# Fitting a minibinder to a Streptomyces kinase

A phenylalanine, next in the chain to the site's only tropical-sized ring system, a tryptophan, was the landmark of this patch on deoxynucleoside monophosphate kinase from Streptomyces. Around it lay a largely helical surface of hydrophobic and charged side chains, faced by a 63-residue minibinder. All structures and binding outcomes here were computed, and none was measured in an experiment.

Target sequence: MQNIGIIGRARSGKDTAGQWLVENREYRRIGFADPLKEAALKLDPIVCAQSHYSLSMVVRGDGWERAKDEFPEVRRILQELGAAVRAIDEDFWLRAAMKRVLEANEAGIPVVITDVRYPNEVDSLHRAGFALLYLHRPGTPQLDHESERLGPAAADHLICNDRSIRDLHDELALFHDRATRGALLTTGVA

Starting binder: MNFTLEEKEKILKELDELKEKVEEKYGKEKAQGVFTKKNPAEISDSKMRIYVMAKKILEEALN

Structure prediction before any mutation:
Amino acid sequence: MQNIGIIGRARSGKDTAGQWLVENREYRRIGFADPLKEAALKLDPIVCAQSHYSLSMVVRGDGWERAKDEFPEVRRILQELGAAVRAIDEDFWLRAAMKRVLEANEAGIPVVITDVRYPNEVDSLHRAGFALLYLHRPGTPQLDHESERLGPAAADHLICNDRSIRDLHDELALFHDRATRGALLTTGVA
Amino acid sequence: MNFTLEEKEKILKELDELKEKVEEKYGKEKAQGVFTKKNPAEISDSKMRIYVMAKKILEEALN
């Protein structure tokens, strides 16, 4: 059993790669943000005073992305609540996500995480024995040069997503076969 | 979700630190509003509402 983290910029194809693993290798997708989103849904605050709509109502109706765009209180809650908990316990959300990884692994289910962005997340995943894949897509817009510091050197393997979706799937299959056989060591990460 | 005894002890310490932080920033009277079992909707101050939600999350982790 081999857990996988996928690193890459927006529109690199991370979600496509993660979905392929879910559908073709029986992976479960877990996000670092999932514990925060679940906690917010359990608390189910009112996010529109006029309509008395709760968070669960707007997320169920519109999904997370549209709810954040239409209801400023949704975006504010996620940002401020995440930060408030992290200010007290820097690793709280990371530990919560890793417990979900452990629960899936205890059920015999391998995990893919596709929202890896920062060095502390990379370090946490490596300590947990994840195989890290960097997914590169030429022509992706560059807006934040600091996020480029998580380049291919942060990962164990590189896939260049510059061809067809079938080519991406073929490369994912090879990566997965090697990673699960314990043969994948390609980046010099100790 | 099950935490080890060590993790639960850390969460209890974090709740104490949250109380101290709120007391330092807002005074003891408002800190009681964070650490009573109030519904977040009952808190008119939007920042205090976030702290009540944070407290409930940390308390849930103990169970």
């Amino acid at each position: 059993m081999q857990n996988i983290g996928i690193i890459g910029r927006a529109r690199s194809g991370k979600d496509t790669a993660g979905q392929w693993l879910v559908e073709n290798r029986e992976y479960r997708r877990i996000g670092f943000a999932d514990p925060l989103k679940e906690a917010a849904l359990k608390l189910d605050p009112i996010v529109c005073a006029q309509s008395h709509y709760s968070l669960s109502m707007v997320v169920r109706g519109d999904g997370w992305e549209r709810a954040k765009d239409e209801f400023p209180e949704v975006r504010r809650i996620l940002q401020e609540l995440g930060a408030a908990v992290r200010a007290i316990d820097e690793d709280f959300w990371l530990r919560a996500a890793m417990k979900r990884v452990l629960e899936a692994n205890e059920a015999g289910i391998p995990v893919v995480i596709t929202d890896v962005r920062y060095p502390n997340e990379v370090d946490s995943l490596h300590r947990a024995g994840f195989a890290l894949l960097y997914l590169h897509r030429p022509g992706t817009p560059q807006l934040d040069h600091e996020s480029e510091r998580l380049g291919p050197a942060a990962a164990d393997h590189l896939i260049c997503n510059d061809r067809s979706i079938r080519d991406l799937h073929d490369e994912l299959a090879l990566f997965h076969d090697r990673a699960t056989r314990g043969a994948l060591l390609t980046t010099g990460v100790a | 979700m099950n935490f080890t005894l060590e993790e639960k002890e850390k969460i209890l310490k974090e709740l104490d630190e949250l109380k101290e932080k709120v007391e330092e920033k807002y005074g003891k009277e408002k800190a009681q509003g964070v650490f009573t079992k109030k519904n977040p909707a009952e808190i008119s101050d939007s920042k205090m509402r976030i702290y009540v939600m944070a407290k409930k999350i940390l308390e849930e982790a103990l169970n």

The binder's second helix made most of the starting interface. Its I57 nestled among the target's A39, L43, L81, F92 and W93, with binder residues I50, M53, L58 and A61 extending the hydrophobic face. Binder E60 formed a salt bridge with target K42.

## The first helix and its neighboring loops

Trial 1 made the swap E14V in the binder's first helix, and computed binding went down. The glutamate had rested against target I88, whereas the valine variant could not be placed reliably on the target. Perhaps the shorter, branched valine lacked the reach or suited the helix less well.

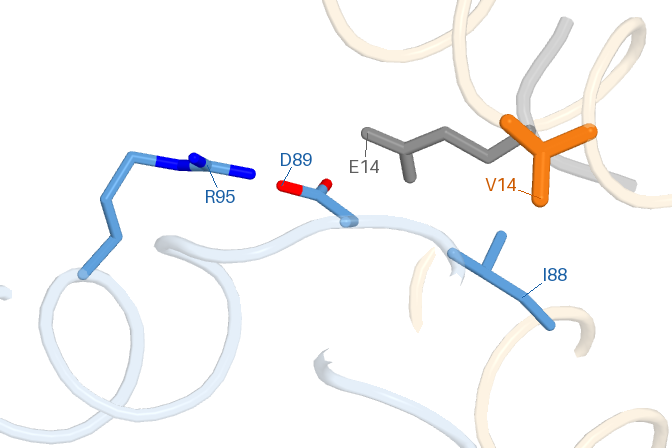
E14V near target I88, D89 and R95, with the old side chain in gray, the new one in orange and target residues in blue. Each close-up shows one of several predicted models, with close polar atoms joined by dashes; the text counts only contacts that most of the models share.

Trial 2, L18W in the same helix, was predicted to bind better. Leucine had only grazed target I88, while tryptophan lay against both A84 and I88. The broad ring probably covered hydrophobic surface that leucine could not reach. This became the best design so far.

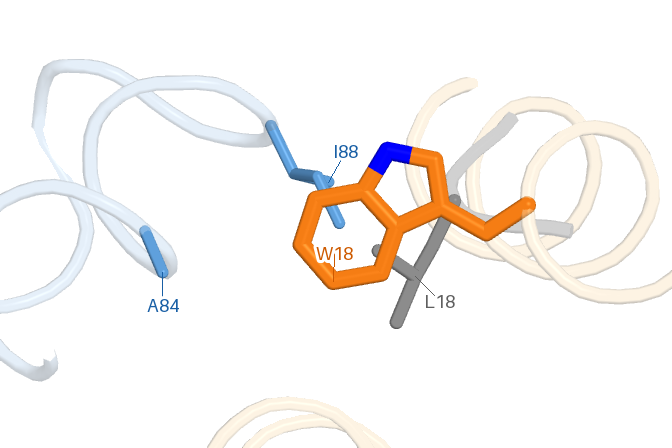
L18W with target A84 and I88.

In trial 3, K10E left computed binding about level, and the swap was not kept. Neither side chain at this first-helix position held a contact with the target, which may be why reversing the charge mattered little.

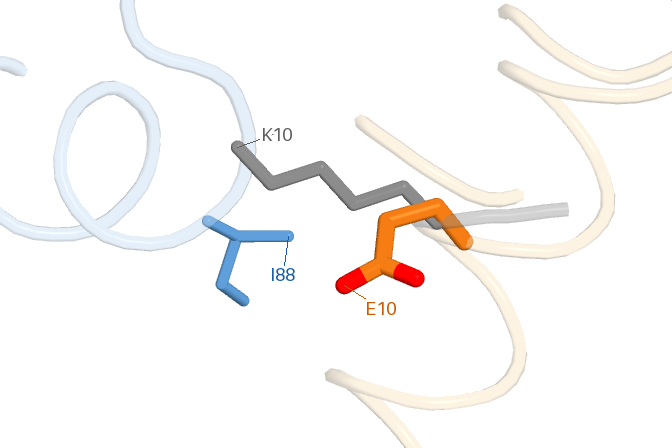
K10E with target I88.

Trial 4 reversed a charge in a binder loop with E29K, and the result was superior by the score. Neither glutamate nor lysine engaged the target consistently, so contacts did not explain the gain. E29K was carried forward with L18W.

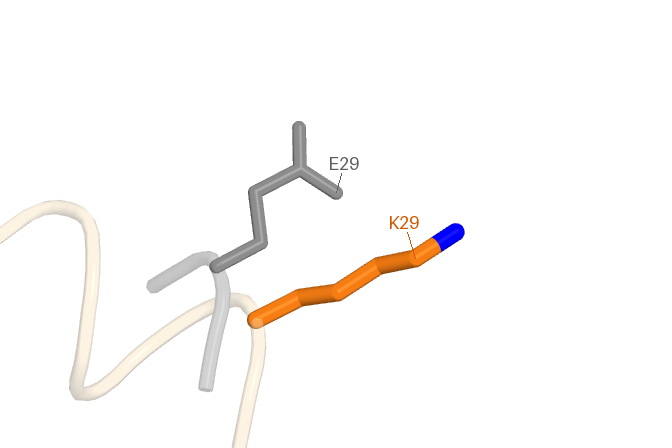
E29K, with no target residue near enough to show.

F3M, in the binder's opening loop, was predicted to bind worse in trial 5. Phenylalanine had leaned on target F92, but methionine merely brushed D89 and R95. Binder M1 also lost target F92 and A96, and binder L15 lost target I88. The aromatic ring may have held this end of the binder in place.

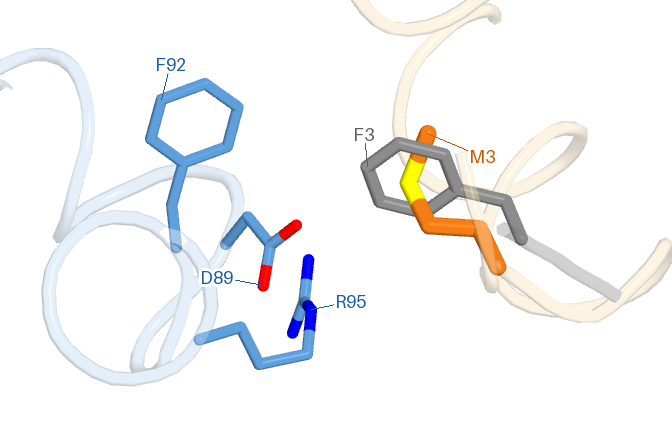
F3M with target D89, F92 and R95.

## Around the target's I88 and F92

Trial 6 combined K19A in the first helix with F35M in a loop, and computed binding went up. Neither old side chain had a lasting target contact, but both new ones met target I88. The binder shifted, bringing its V22 against target D89 and its Y26 against target R95, with a hydrogen bond. Its M1 and F3 left target F92, and M1 also left A96.

Closer hydrophobic coverage of I88 was a plausible cause, though neither swap could be credited alone. Both joined the best design so far.

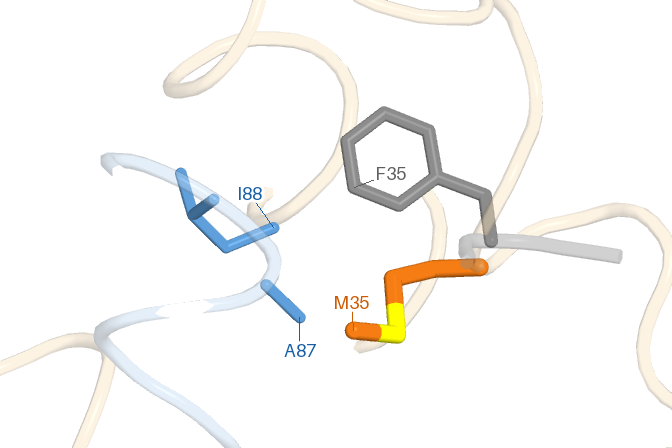
F35M with target A87 and I88, the old binder overlaid on the new pose.

Trial 7 tried L58Y in the second helix and was far inferior by the score. Leucine had sat against target I88 and F92. Tyrosine kept those neighbors, added V85 and D89, and hydrogen-bonded to the backbone of both. However, the binder moved, regaining its earlier M1 and F3 contacts while its A19 and V22 lost their packing and Y26 its hydrogen bond. Accommodating tyrosine seemed to cost more across the interface than it earned locally.

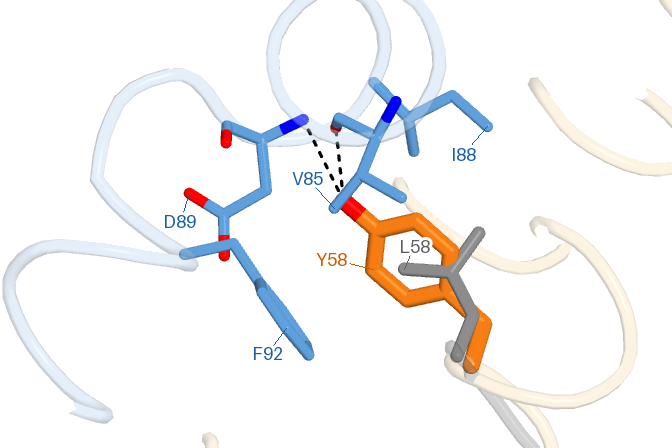
L58Y with target V85, I88, D89 and F92.

## The binder's surface outside the contact patch

Computed binding hardly moved with A41E in trial 8. This loop position had no stable target partner as either alanine or glutamate, so the added charge apparently had little to act on. Alanine stayed.

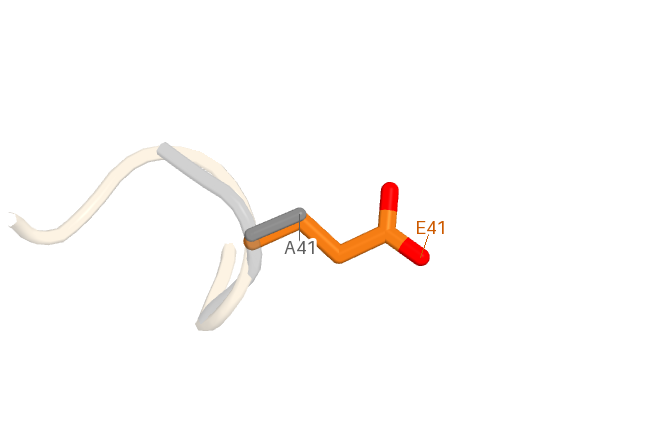
A41E, with no target residue within drawing distance.

Trial 9 repeated K10E, now on the design with four swaps, and again it was about equal by the score. Position 10 still made no persistent contact with either charge, and lysine was retained.

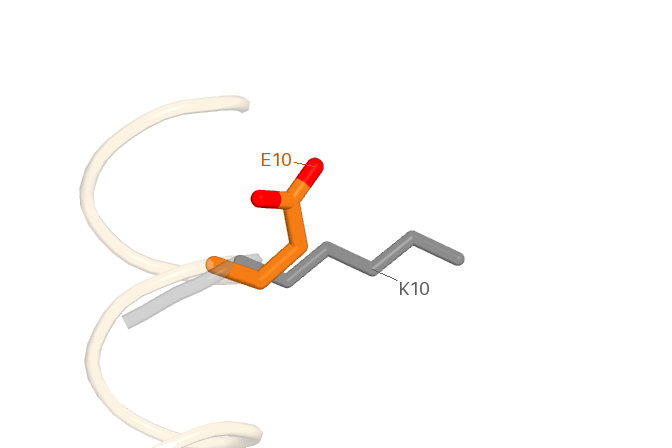
K10E, with no target residue close enough to appear.

## The charged rim and the hydrophobic center

Y26F, in the first helix, was predicted to bind about as well in trial 10. Removing the hydroxyl ended the hydrogen bond to target R95, but the ring still lay against that arginine, and binder K28 gained a salt bridge with target E90. Either the hydrogen bond was worth little or the new pairing offset its loss. The swap was not adopted.

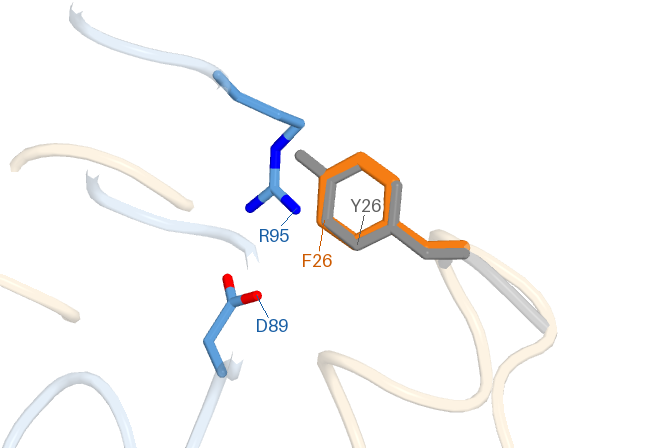
Y26F with target D89 and R95.

With Y51L in trial 11, computed binding went down sharply. This second-helix tyrosine had covered target A84, whereas leucine found no regular partner. The binder shifted, with its M1 returning to target F92 and A96 and its E14 to I88. Its A19 and V22 contacts and Y26 hydrogen bond disappeared. The large ring may have propped the binder in position over the small alanine.

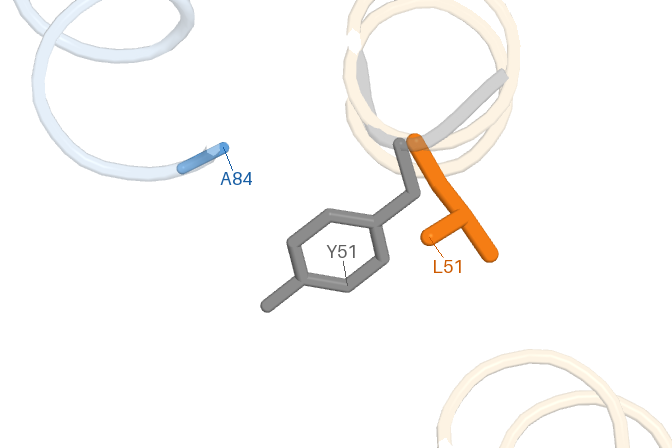
Y51L with target A84.

Trial 12 introduced K28G in a loop and came out roughly level by the score. Glycine gave up the salt bridge to target D91, and binder Y26 lost its hydrogen bond to target R95. These polar links probably added little, as is common where water competes for them. The best design so far kept its lysine.

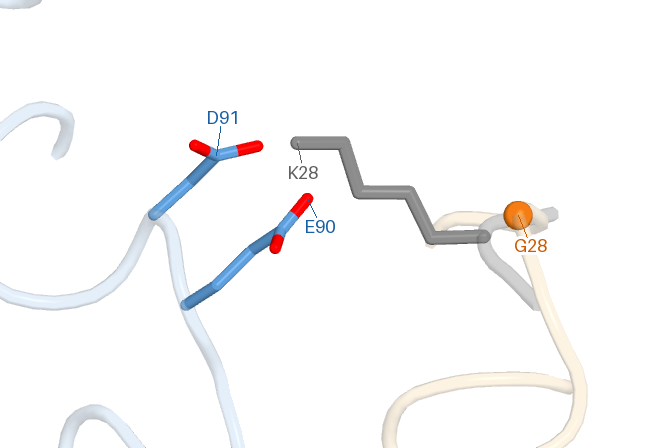
K28G with target E90 and D91.

In trial 13, L58F left computed binding essentially unchanged and was not kept. Phenylalanine added target V85 and D89 to leucine's I88 and F92, while binder A19 lost I88. Tyrosine had touched the same four residues and fared far worse, suggesting that its hydroxyl, more than its ring, had caused the trouble.

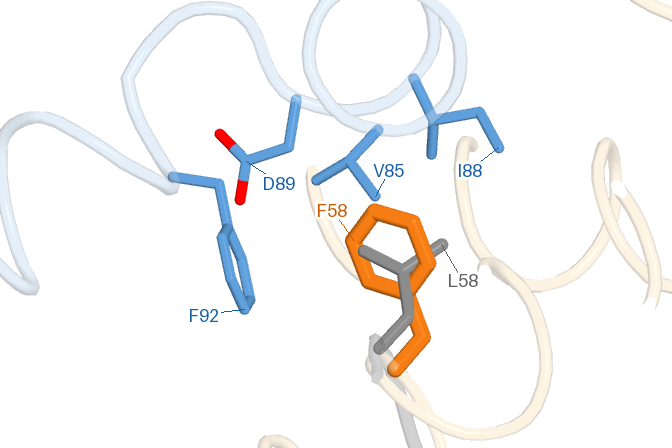
L58F with target V85, I88, D89 and F92.

## Along the second helix

Trial 14, I50H, was predicted to bind far worse. Isoleucine had fitted among target R76, I77, E80 and L81, but with histidine no dependable binding arrangement emerged. A polar ring was probably a poor match for a surface made of two hydrophobic residues and the carbon stems of two charged ones.

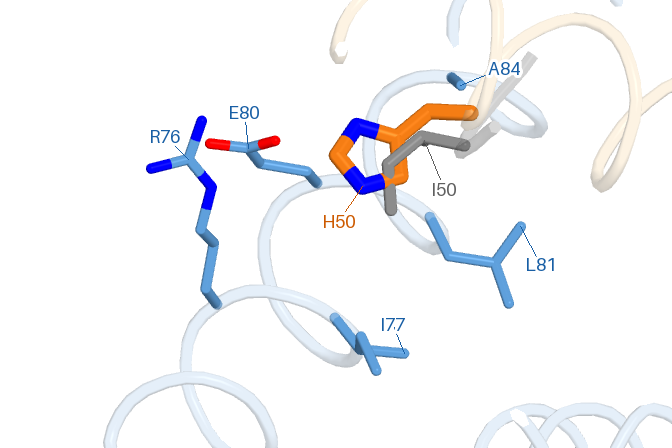
I50H with target R76, I77, E80, L81 and A84.

Trial 15 paired the loop swap A41E with D45N in the second helix, and computed binding went down steeply. Neither position held onto the target before or after. Even so, the binder shifted, regaining its M1 and F3 contacts as its L15 and A19 left target I88 and its V22 left D89. Since A41E alone had been neutral, suspicion fell on D45N or the combination, though direct contacts offered no mechanism.

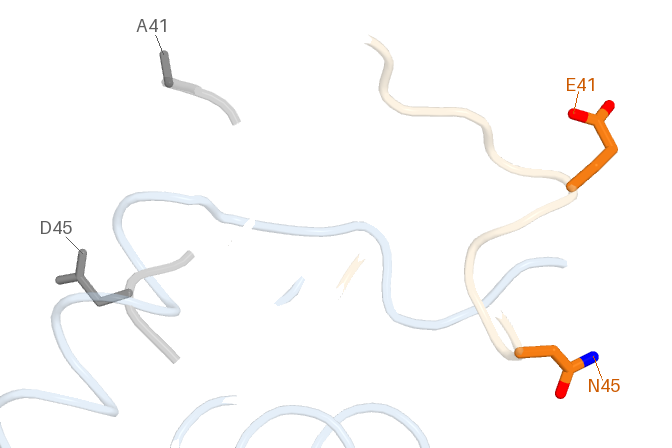
A41E and D45N, the old binder overlaid on the new pose, with no target residue near enough to show.

S46M and K56S together were far inferior by the score in trial 16. Binder S46 had just skimmed target R76, and K56 had rested on target L43. The variant's placement was too uncertain to assign contacts. Methionine may have crowded R76, or serine may have lacked the carbon chain to cover L43, but the trial could not separate the two.

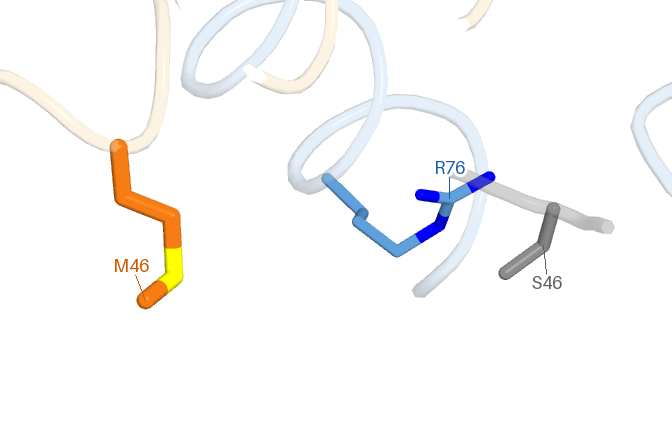
S46M with target R76, the variant overlaid on the earlier design's pose.

## What the target wants from a binder

The overall best came from trial 6 and carried L18W, K19A, E29K and F35M. It was predicted to bind far better than the start, with a confidently modelled interface.

Final binder: MNFTLEEKEKILKELDEWAEKVEEKYGKKKAQGVMTKKNPAEISDSKMRIYVMAKKILEEALN

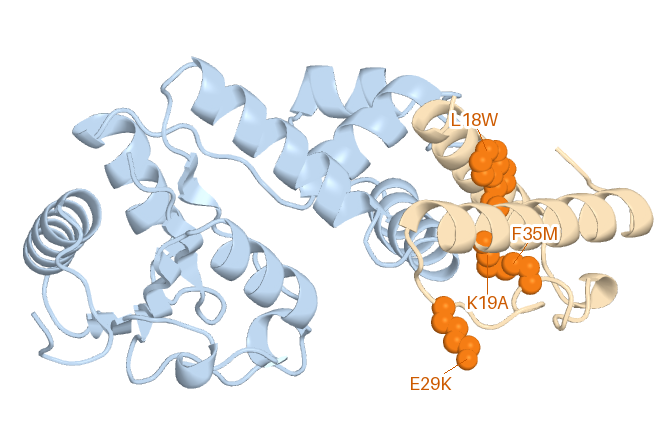
The final complex, with the target pale blue, the binder pale orange and side chains that differ from the start as orange spheres.

The predictions favored a hydrophobic second helix spanning the target's L43, I77, L81, V85 and F92. On the binder, that meant isoleucine at 50, a large ring at 51, and leucine or phenylalanine at 58. M53, I57 and A61 completed this face but were never varied.

They also favored surrounding target I88 with nonpolar binder side chains, here L15, A19 and M35. Binder W18 helped when introduced, although it was not among the final contacts, and K29 helped for no evident reason. At the rim, the binder's Y26 hydrogen bond and K28 salt bridge looked dispensable, while the bridges from its K47 and E60 to target E80 and K42 went untested.

The predictions argued against histidine at binder position 50, leucine at 51 and tyrosine at 58, and against E14V and F3M in the early designs. They also disfavored A41E with D45N, and S46M with K56S. Overall, they preferred a nonpolar fit that kept both helices seated to extra hydrogen bonds that came with a displaced binder.